# Design review: a minibinder for an FCP1 homology domain-containing protein

The starting design is an 81-residue minibinder that lays two helices and a strand against its target, an FCP1 homology domain-containing protein.

Target sequence: MKPWTNTKIALDFDETYTVHPDMWNLIVPLMESHGCEVRFVTYRYENAPGNSDIRAAAEKLGIQIIFCNYFQKAQITAIHGWIPDIWIDDMPVLIPVQQQLEGIVQGIKRSDRVEEIQKMTSTLREAARKLNNISERLK

Starting binder sequence: MEESRRSDVFNLSLGGRSISVKADDDDEEIAEALRELIRRFRRRRGFKRRGRDFYIYIQVESEDARKLFLEILREALRRIR

Co-folded model of the target and the binder:
């Protein structure tokens, strides 16, 4: 099985994994047995002293951690060259829309999802365009 | 503003009020599987009361990913009665 064909699952840690860790400790190995690649994707700062809990959980599960260092999560996962197919999170507003990732994602060959991502991106661009027009009129 | 359709995103709240799922039938099945898993894990711990409310948003980028996730949840249910 080729890694770039695996389903990629971004699992949030705080207020998601930590609420029911025994449930996720069952689910994550099952995800992996079905060919999924699971990583913790956290808003946390990597160099903070309080990360022993997430590091211990990741070691137990045998999964990697992406620390987003207070940046929006989809931007950081794209920089890592790792585009999730599933996001599991308690605070999805920290996951940016695709248009903020376009310059990074263009180098990633994810052809089976490009059309769907572009459609969602177009919807969010229209919303941003409307907000920008309002802002310009107020000056 | 037009109320636009939301797809492939649903909310799961645990605390006894309700679980909100905006989705087709497949997403409703995911919400029910997660709800039942959480109930079974709480029962195994011996908790007799609801925990605090928490929220799980699940954003799924394709129908294939949705079906796979549901299959995994159903397997988890079979393993924890």
């Amino acid at each position: 099985m080729k890694p770039w064909t695996n389903t990629k699952i971004a699992l949030d840690f705080d207020e998601t994994y930590t609420v029911h860790p025994d449930m996720w400790n069952l689910i994550v190995p099952l995800m992996e047995s079905h060919g999924c690649e699971v990583r913790f994707v956290t808003y946390r700062y990597e160099n903070a002293p309080g990360n022993s809990d997430i590091r211990a959980a990741a070691e137990k599960l045998g999964i990697q951690i992406i620390f987003c260092n207070y940046f929006q999560k989809a931007q950081i996962t794209a920089i890592h060259g790792w585009i999730p197919d599933i996001w599991i999170d308690d605070m999805p507003v920290l996951i940016p829309v695709q248009q903020q990732l376009e310059g990074i994602v263009q180098g990633i060959k994810r052809s089976d999802r490009v059309e769907e991502i572009q459609k969602m991106t177009s919807t969010l661009r229209e919303a941003a365009r409307k907000l920008n027009n309002i802002s310009e009129r107020l000056k | 503003m037009e109320e636009s359709r939301r797809s492939d995103v649903f909310n799961l709240s645990l605390g006894g009020r309700s679980i909100s799922v905006k989705a087709d039938d497949d997403d409703e099945e995911i919400a029910e599987a997660l709800r039942e898993l959480i109930r079974r894990f709480r029962r195994r711990r011996g908790f007799k009361r609801r925990g605090r409310d928490f929220y799980i948003y699940i954003q799924v980028e394709s129908e294939d990913a949705r079906k796979l996730f549901l299959e995994i949840l159903r397997e988890a249910l079979r393993r924890i009665r």

The binder's second strand pairs with a target strand through backbone hydrogen bonds, running from binder Tyr57, Gln59 and Glu61 to target Asp89, Trp87 and Asp85, respectively. Its two helices rest on a largely nonpolar target surface that includes Met23, Leu26, Leu30, Met31 and Ile86. Binder Arg45 and Arg52 form salt bridges with target Asp22 and Glu15.

All structures and binding outcomes here are computed, and none has been checked by experiment. Each step mutates the binder and compares the result with the reference, meaning the best design up to that point.

## 1. Phe41→Met

Phe41, in the binder's first helix, packs against target Asp22, Met23 and Leu26. Relative to the reference, Phe41→Met is predicted to bind worse, and it is dropped.

Methionine keeps Asp22 and Met23 but loses Leu26. The binder shifts, bringing its Leu37 against target Ile27. A flexible, narrow side chain seems to cover this patch less well than a flat ring.

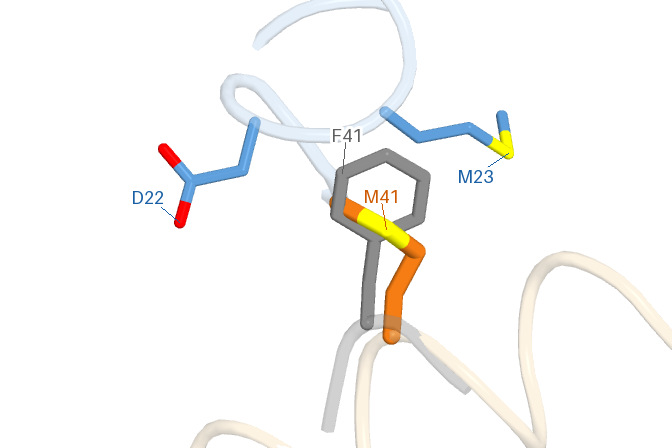
Phe41→Met near target Asp22 and Met23, with the old binder laid onto the new pose, the old side chain gray, the new one orange and target residues blue. Only one of the repeated predictions is pictured each time, with dashes for its possible hydrogen bonds; the discussion ignores those that don't recur across predictions.

## 2. Ile72→Thr

Ile72, in the binder's second helix, contacts target Leu30, Met31 and His34. The Ile72→Thr variant is predicted to lose affinity, so isoleucine stays.

Threonine still touches Leu30 and Met31 but no longer reaches His34. Binder Leu34 and Leu37 gain contacts with target Met23 and Ile27, without making up the loss. The likely cost is a smaller side chain that brings a hydroxyl into nonpolar surroundings.

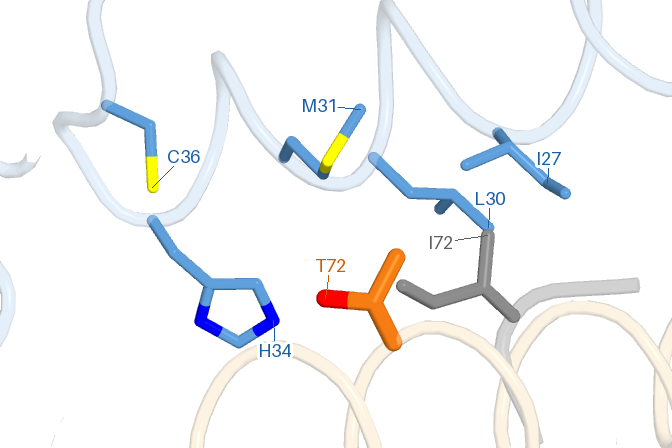
Ile72→Thr among target Ile27, Leu30, Met31, His34 and Cys36.

## 3. Ala65→Met

Ala65, early in the second helix, sits against target Ile86. Put simply, Ala65→Met is expected to leave the binder sticking about as tightly as before, and the reference is unchanged.

Methionine adds target Asp85, and binder Leu68 picks up target Trp4, while binder Phe69 loses target Ile86. The longer side chain apparently fits, but trades one piece of packing for another.

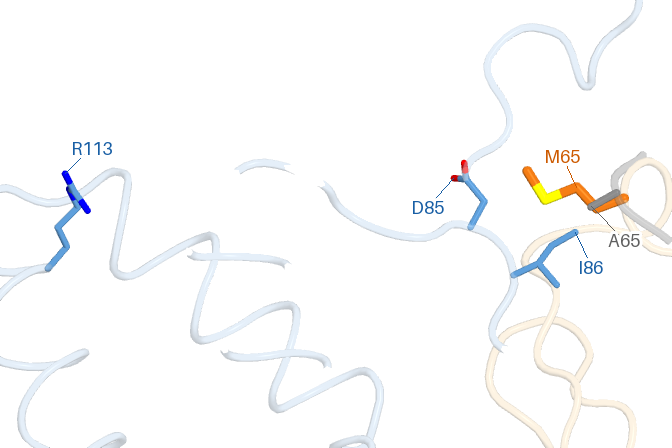
Ala65→Met beside target Asp85, Ile86 and Arg113.

## 4. Phe41→Leu + Arg52→Gly

Binder Phe41 spans target Asp22, Met23 and Leu26, and Arg52, in a binder loop, pairs with target Glu15. For the double variant, predicted affinity is lower than the reference's, and neither mutation is kept.

Leucine retains only Met23, and glycine cannot make the salt bridge. The binder moves, gaining contacts with target Pro3, Trp4 and Ile27, while its Phe69 comes off target Ile86. Lost packing and a lost charge pair are both plausible causes, and this step cannot separate them.

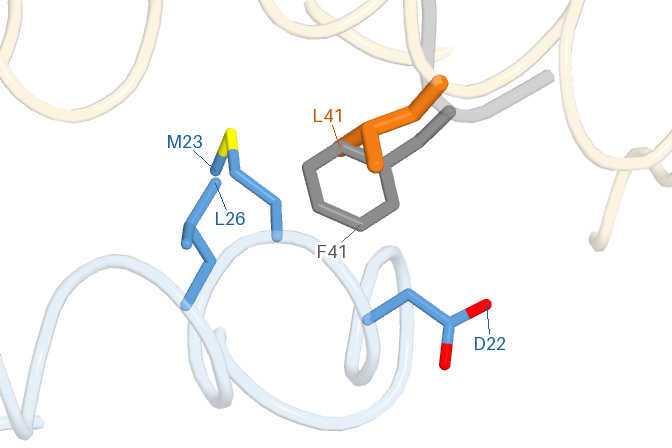
Phe41→Leu with target Asp22, Met23 and Leu26.

## 5. Leu14→Val

Leu14, in the binder's first strand, has no lasting contact with the target. With Leu14→Val, predicted binding moves upward, and this variant becomes the reference.

Valine does not contact the target either, although binder Leu34 now meets target Met23. Valine's branched side chain suits strands and may help the binder's own fold, but the contacts do not establish a cause.

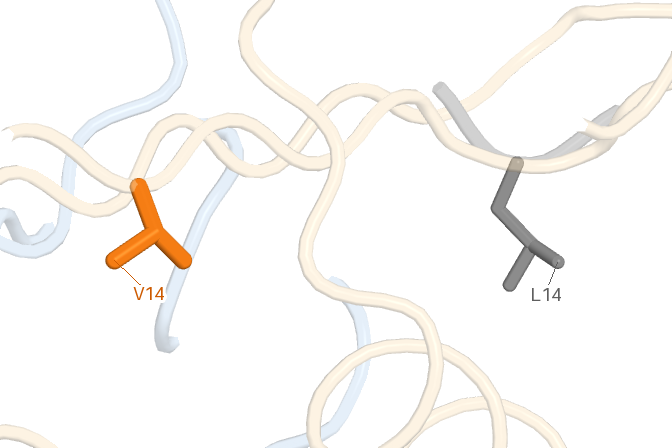
Leu14→Val, with the old binder laid onto the new pose and no target residue near enough to draw.

## 6. Phe41→Leu + Tyr55→Val

Binder Phe41 again covers target Asp22, Met23 and Leu26. In the current reference, Tyr55 on the second strand hydrogen-bonds to target Asp112 and packs against both it and Arg113. Relative to the reference, this pair of mutations is expected to make binding far weaker, and it is discarded.

Leu41 touches target His20 and Met23, while Val55 only grazes target Asp90. The binder settles differently, with new contacts to target Thr16 and Ile27. Each mutation removes an aromatic ring, and one also removes a hydrogen bond, so either could contribute.

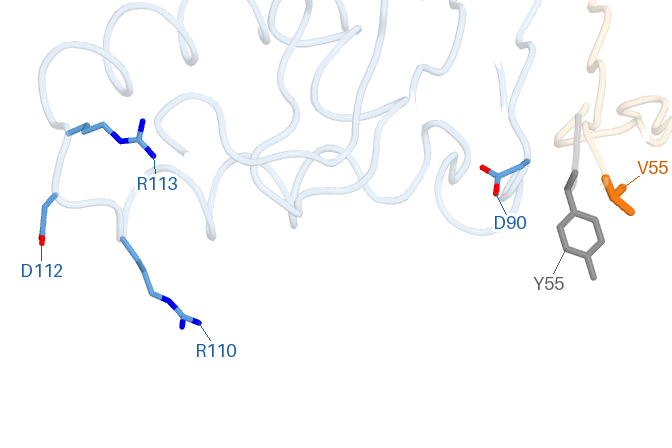
Tyr55→Val near target Asp90, Arg110, Asp112 and Arg113.

## 7. Phe41→Leu

Here the only mutation is at binder Phe41, over target Asp22, Met23 and Leu26. The Phe41→Leu variant is predicted to lose a great deal of affinity, so phenylalanine remains.

Leucine holds Met23 alone. Every replacement tried here loses Leu26, which suggests that the ring's reach matters and that being hydrophobic is not enough. Because this mutation causes a large drop by itself, steps 4 and 6 say little about the separate value of binder Arg52 or Tyr55.

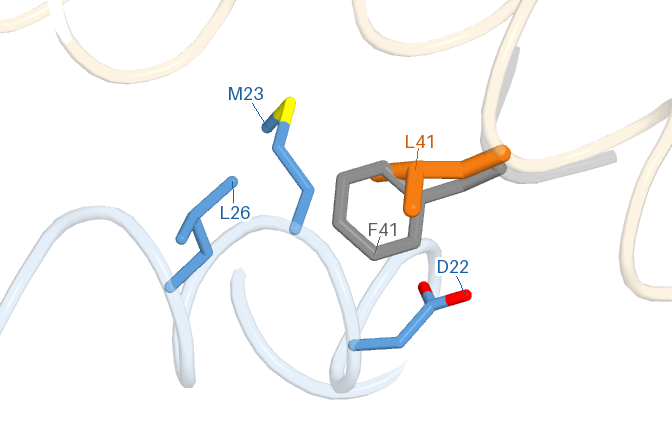
Phe41→Leu beside target Asp22, Met23 and Leu26.

## 8. Ile80→Leu

Ile80, just past the binder's second helix, only brushes target Leu26 in the reference. In short, Ile80→Leu is expected to make the binder stick less tightly, and it is not adopted.

Leucine packs more fully against Leu26, and binder Tyr57 gains target Ile108. These contacts do not explain the decline, and they show that added packing need not improve a prediction.

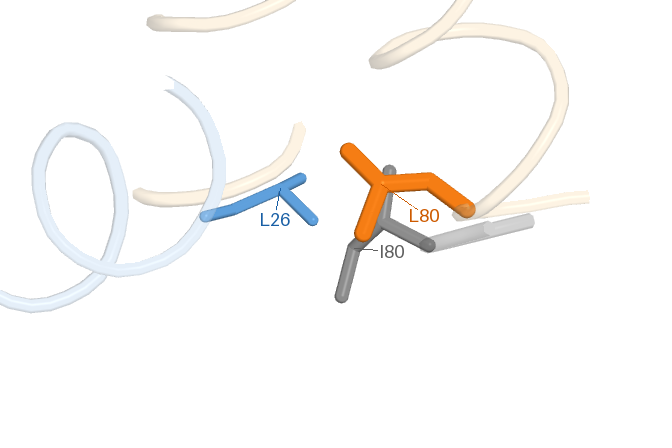
Ile80→Leu next to target Leu26.

## 9. Tyr57→His

Binder Tyr57 bonds to target Asp89 through the backbone and rests against target Pro92 and Ile95. Modelled affinity for the histidine variant is lower than the reference's, so tyrosine stays.

The backbone bond and the Pro92 contact survive, but Ile95 is lost, as is binder Tyr55's hydrogen bond to target Asp112. The smaller, more polar ring probably covers this nonpolar patch less well, even with the strand still paired there.

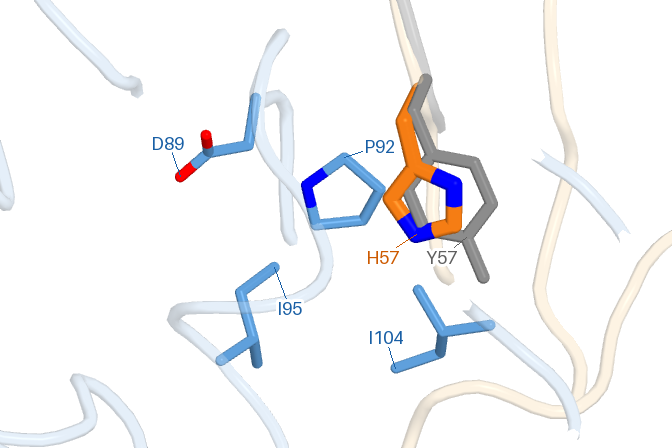
Tyr57→His with target Asp89, Pro92, Ile95 and Ile104.

## 10. Ala76→Lys

Ala76, in the binder's second helix, lies against target Leu26. With Ala76→Lys, predicted binding moves sharply downward, and the mutation is rejected.

The variant cannot be placed reliably on the target, so its contacts are unknown. A long, charged side chain probably has trouble fitting where a methyl group meets leucine, though size and charge cannot be told apart here.

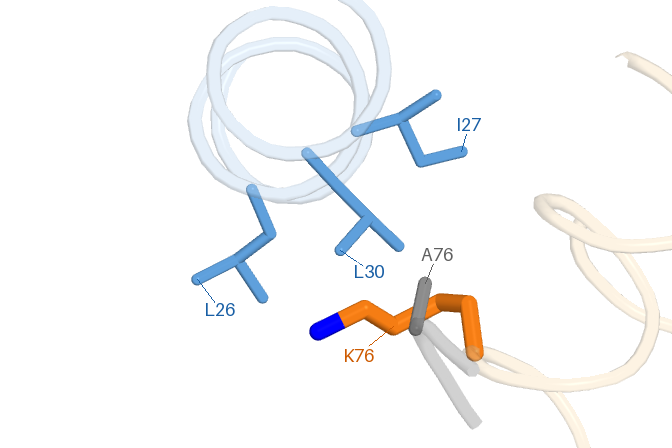
Ala76→Lys near target Leu26, Ile27 and Leu30.

## 11. Phe69→Glu

Phe69, also in the second helix, packs against target Met31 and Ile88. Compared with the reference, Phe69→Glu is predicted to bind much worse, and it too is rejected.

No dependable binding arrangement emerges. Glutamate would put a charge between nonpolar side chains, and the cost of stripping away its water is a likely reason.

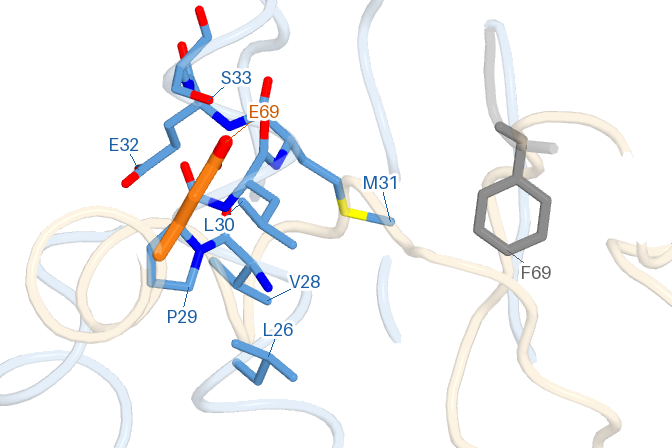
Phe69→Glu, with the variant laid onto the earlier design's pose, near target residues including Leu26, Leu30 and Met31.

## 12. Phe54→Ser + Glu61→Asn

These loop residues flank the binder's second strand. Phe54 touches target Val19, and Glu61 packs against target Asp85 and bonds to its backbone. The double variant is predicted to gain affinity and becomes the reference, with Val14 carried along.

Ser54 keeps Val19 and adds a hydrogen bond to target His20. Asn61 keeps the Asp85 interactions and adds a hydrogen bond to the backbone of target Pro84. Binder Tyr55 also gains target Asp90. The new bonds may help, as may removing a negative charge beside Asp85, but neither mutation is tested alone.

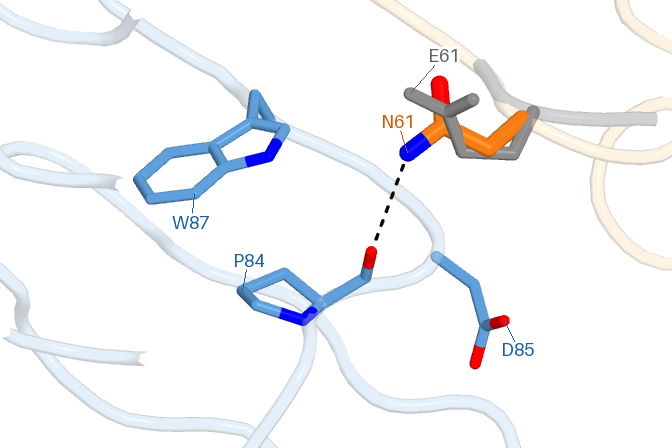
Glu61→Asn beside target Pro84, Asp85 and Trp87.

## 13. Val60→Ile

Val60, in the binder's second strand, contacts target Ile86. Put simply, Val60→Ile should leave the predicted grip about as it was, and valine is retained.

Isoleucine meets the same residue. Both side chains are branched, nonpolar and suited to strands, and the extra carbon appears to add little.

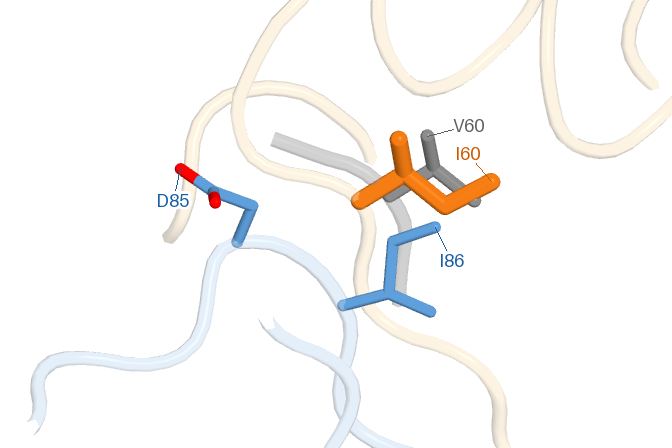
Val60→Ile with target Asp85 and Ile86.

## 14. Arg6→Ile

Arg6, in a loop near the binder's N-terminus, makes no consistent target contact. The variant's computed affinity is similar to that of the reference, which stays in place.

Isoleucine finds no steady partner either. Distance from the interface probably explains why such a large chemical change matters so little.

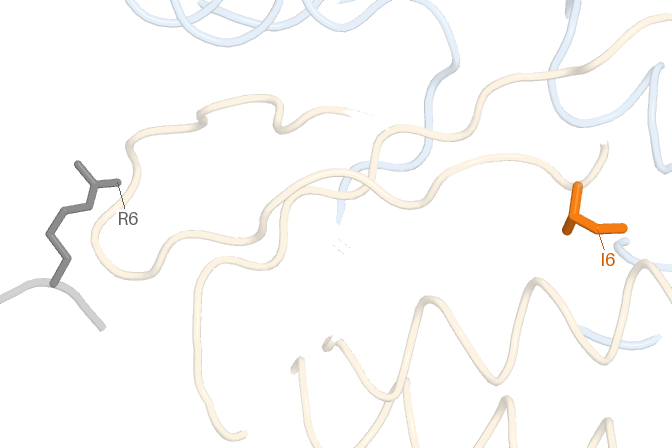
Arg6→Ile, with the old binder laid onto the new pose and no target residue within drawing range.

## 15. Leu34→Phe + Phe69→Leu

Leu34, in the binder's first helix, touches target Met23, while binder Phe69 now contacts target Met31, Ile86 and Ile88. Together, these mutations move predicted binding in no clear direction, and neither is carried forward.

Phe34 adds target Trp24, Leu69 keeps only Ile86, and binder Tyr55 loses target Asp90. A gain at one site may offset a loss at the other, or both may be mild. Leucine's acceptance here, unlike glutamate's in step 11, suggests that nonpolar character matters more than a ring at position 69.

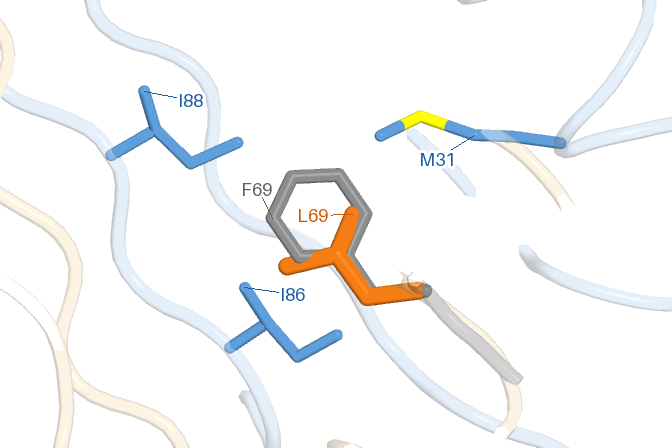
Phe69→Leu among target Met31, Ile86 and Ile88.

## 16. Leu34→Val

This step changes only binder Leu34, which rests on target Met23. Relative to the reference, Leu34→Val is expected to bind about the same, so leucine stays.

Valine scarcely reaches Met23, and binder Phe69 loses target Ile88. Together with step 15, this suggests that position 34 accepts nonpolar side chains of varied size.

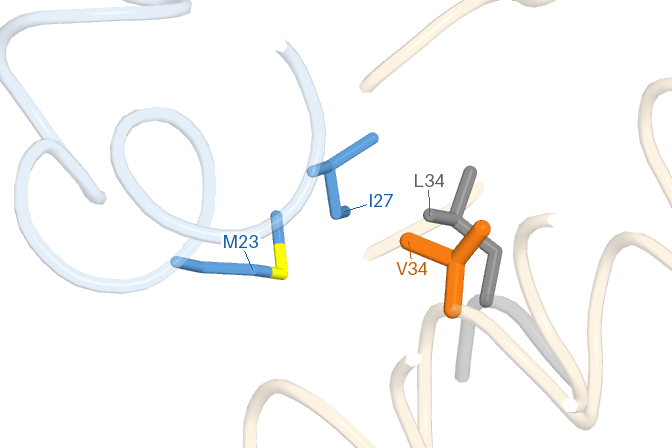
Leu34→Val near target Met23 and Ile27.

## The final design

The best design is the one from step 12, carrying Leu14→Val + Phe54→Ser + Glu61→Asn. It is predicted to bind far better than the start, and its interface is modelled with confidence.

Final binder sequence: MEESRRSDVFNLSVGGRSISVKADDDDEEIAEALRELIRRFRRRRGFKRRGRDSYIYIQVNSEDARKLFLEILREALRRIR

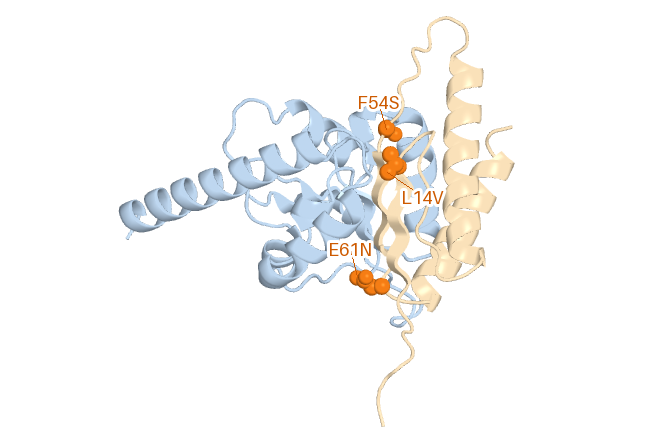
The whole final complex, with the target pale blue, the binder pale orange and the side chains that differ from the start as orange spheres.

## What this target wants

The predictions favor a binder that pairs with the target backbone from Asp85 to Asp89 and covers the neighboring helical surface with well-fitted nonpolar side chains. On the binder, that means phenylalanine at 41 reaching target Leu26, isoleucine at 72 against target Leu30, Met31 and His34, and tyrosine at 57 over target Pro92 and Ile95. Position 69 favors a sizable hydrophobic residue, and alanine suits position 76.

At the ends of the paired strand, the predictions favor the small polar pair Ser54 and Asn61, bonding to target His20 and Pro84. They also prefer binder Val14 and Ile80 to leucine, for reasons the contacts leave open. The salt bridges to target Asp22 and Glu15 persist, though their individual worth is untested. Binder positions 6, 34, 60 and 65 tolerate the substitutions tried.

The mutations to avoid, on these predictions, are those that shrink the binder's side chains at 41, 57 or 72, or put a charged residue against the target's nonpolar surface at 69 or 76.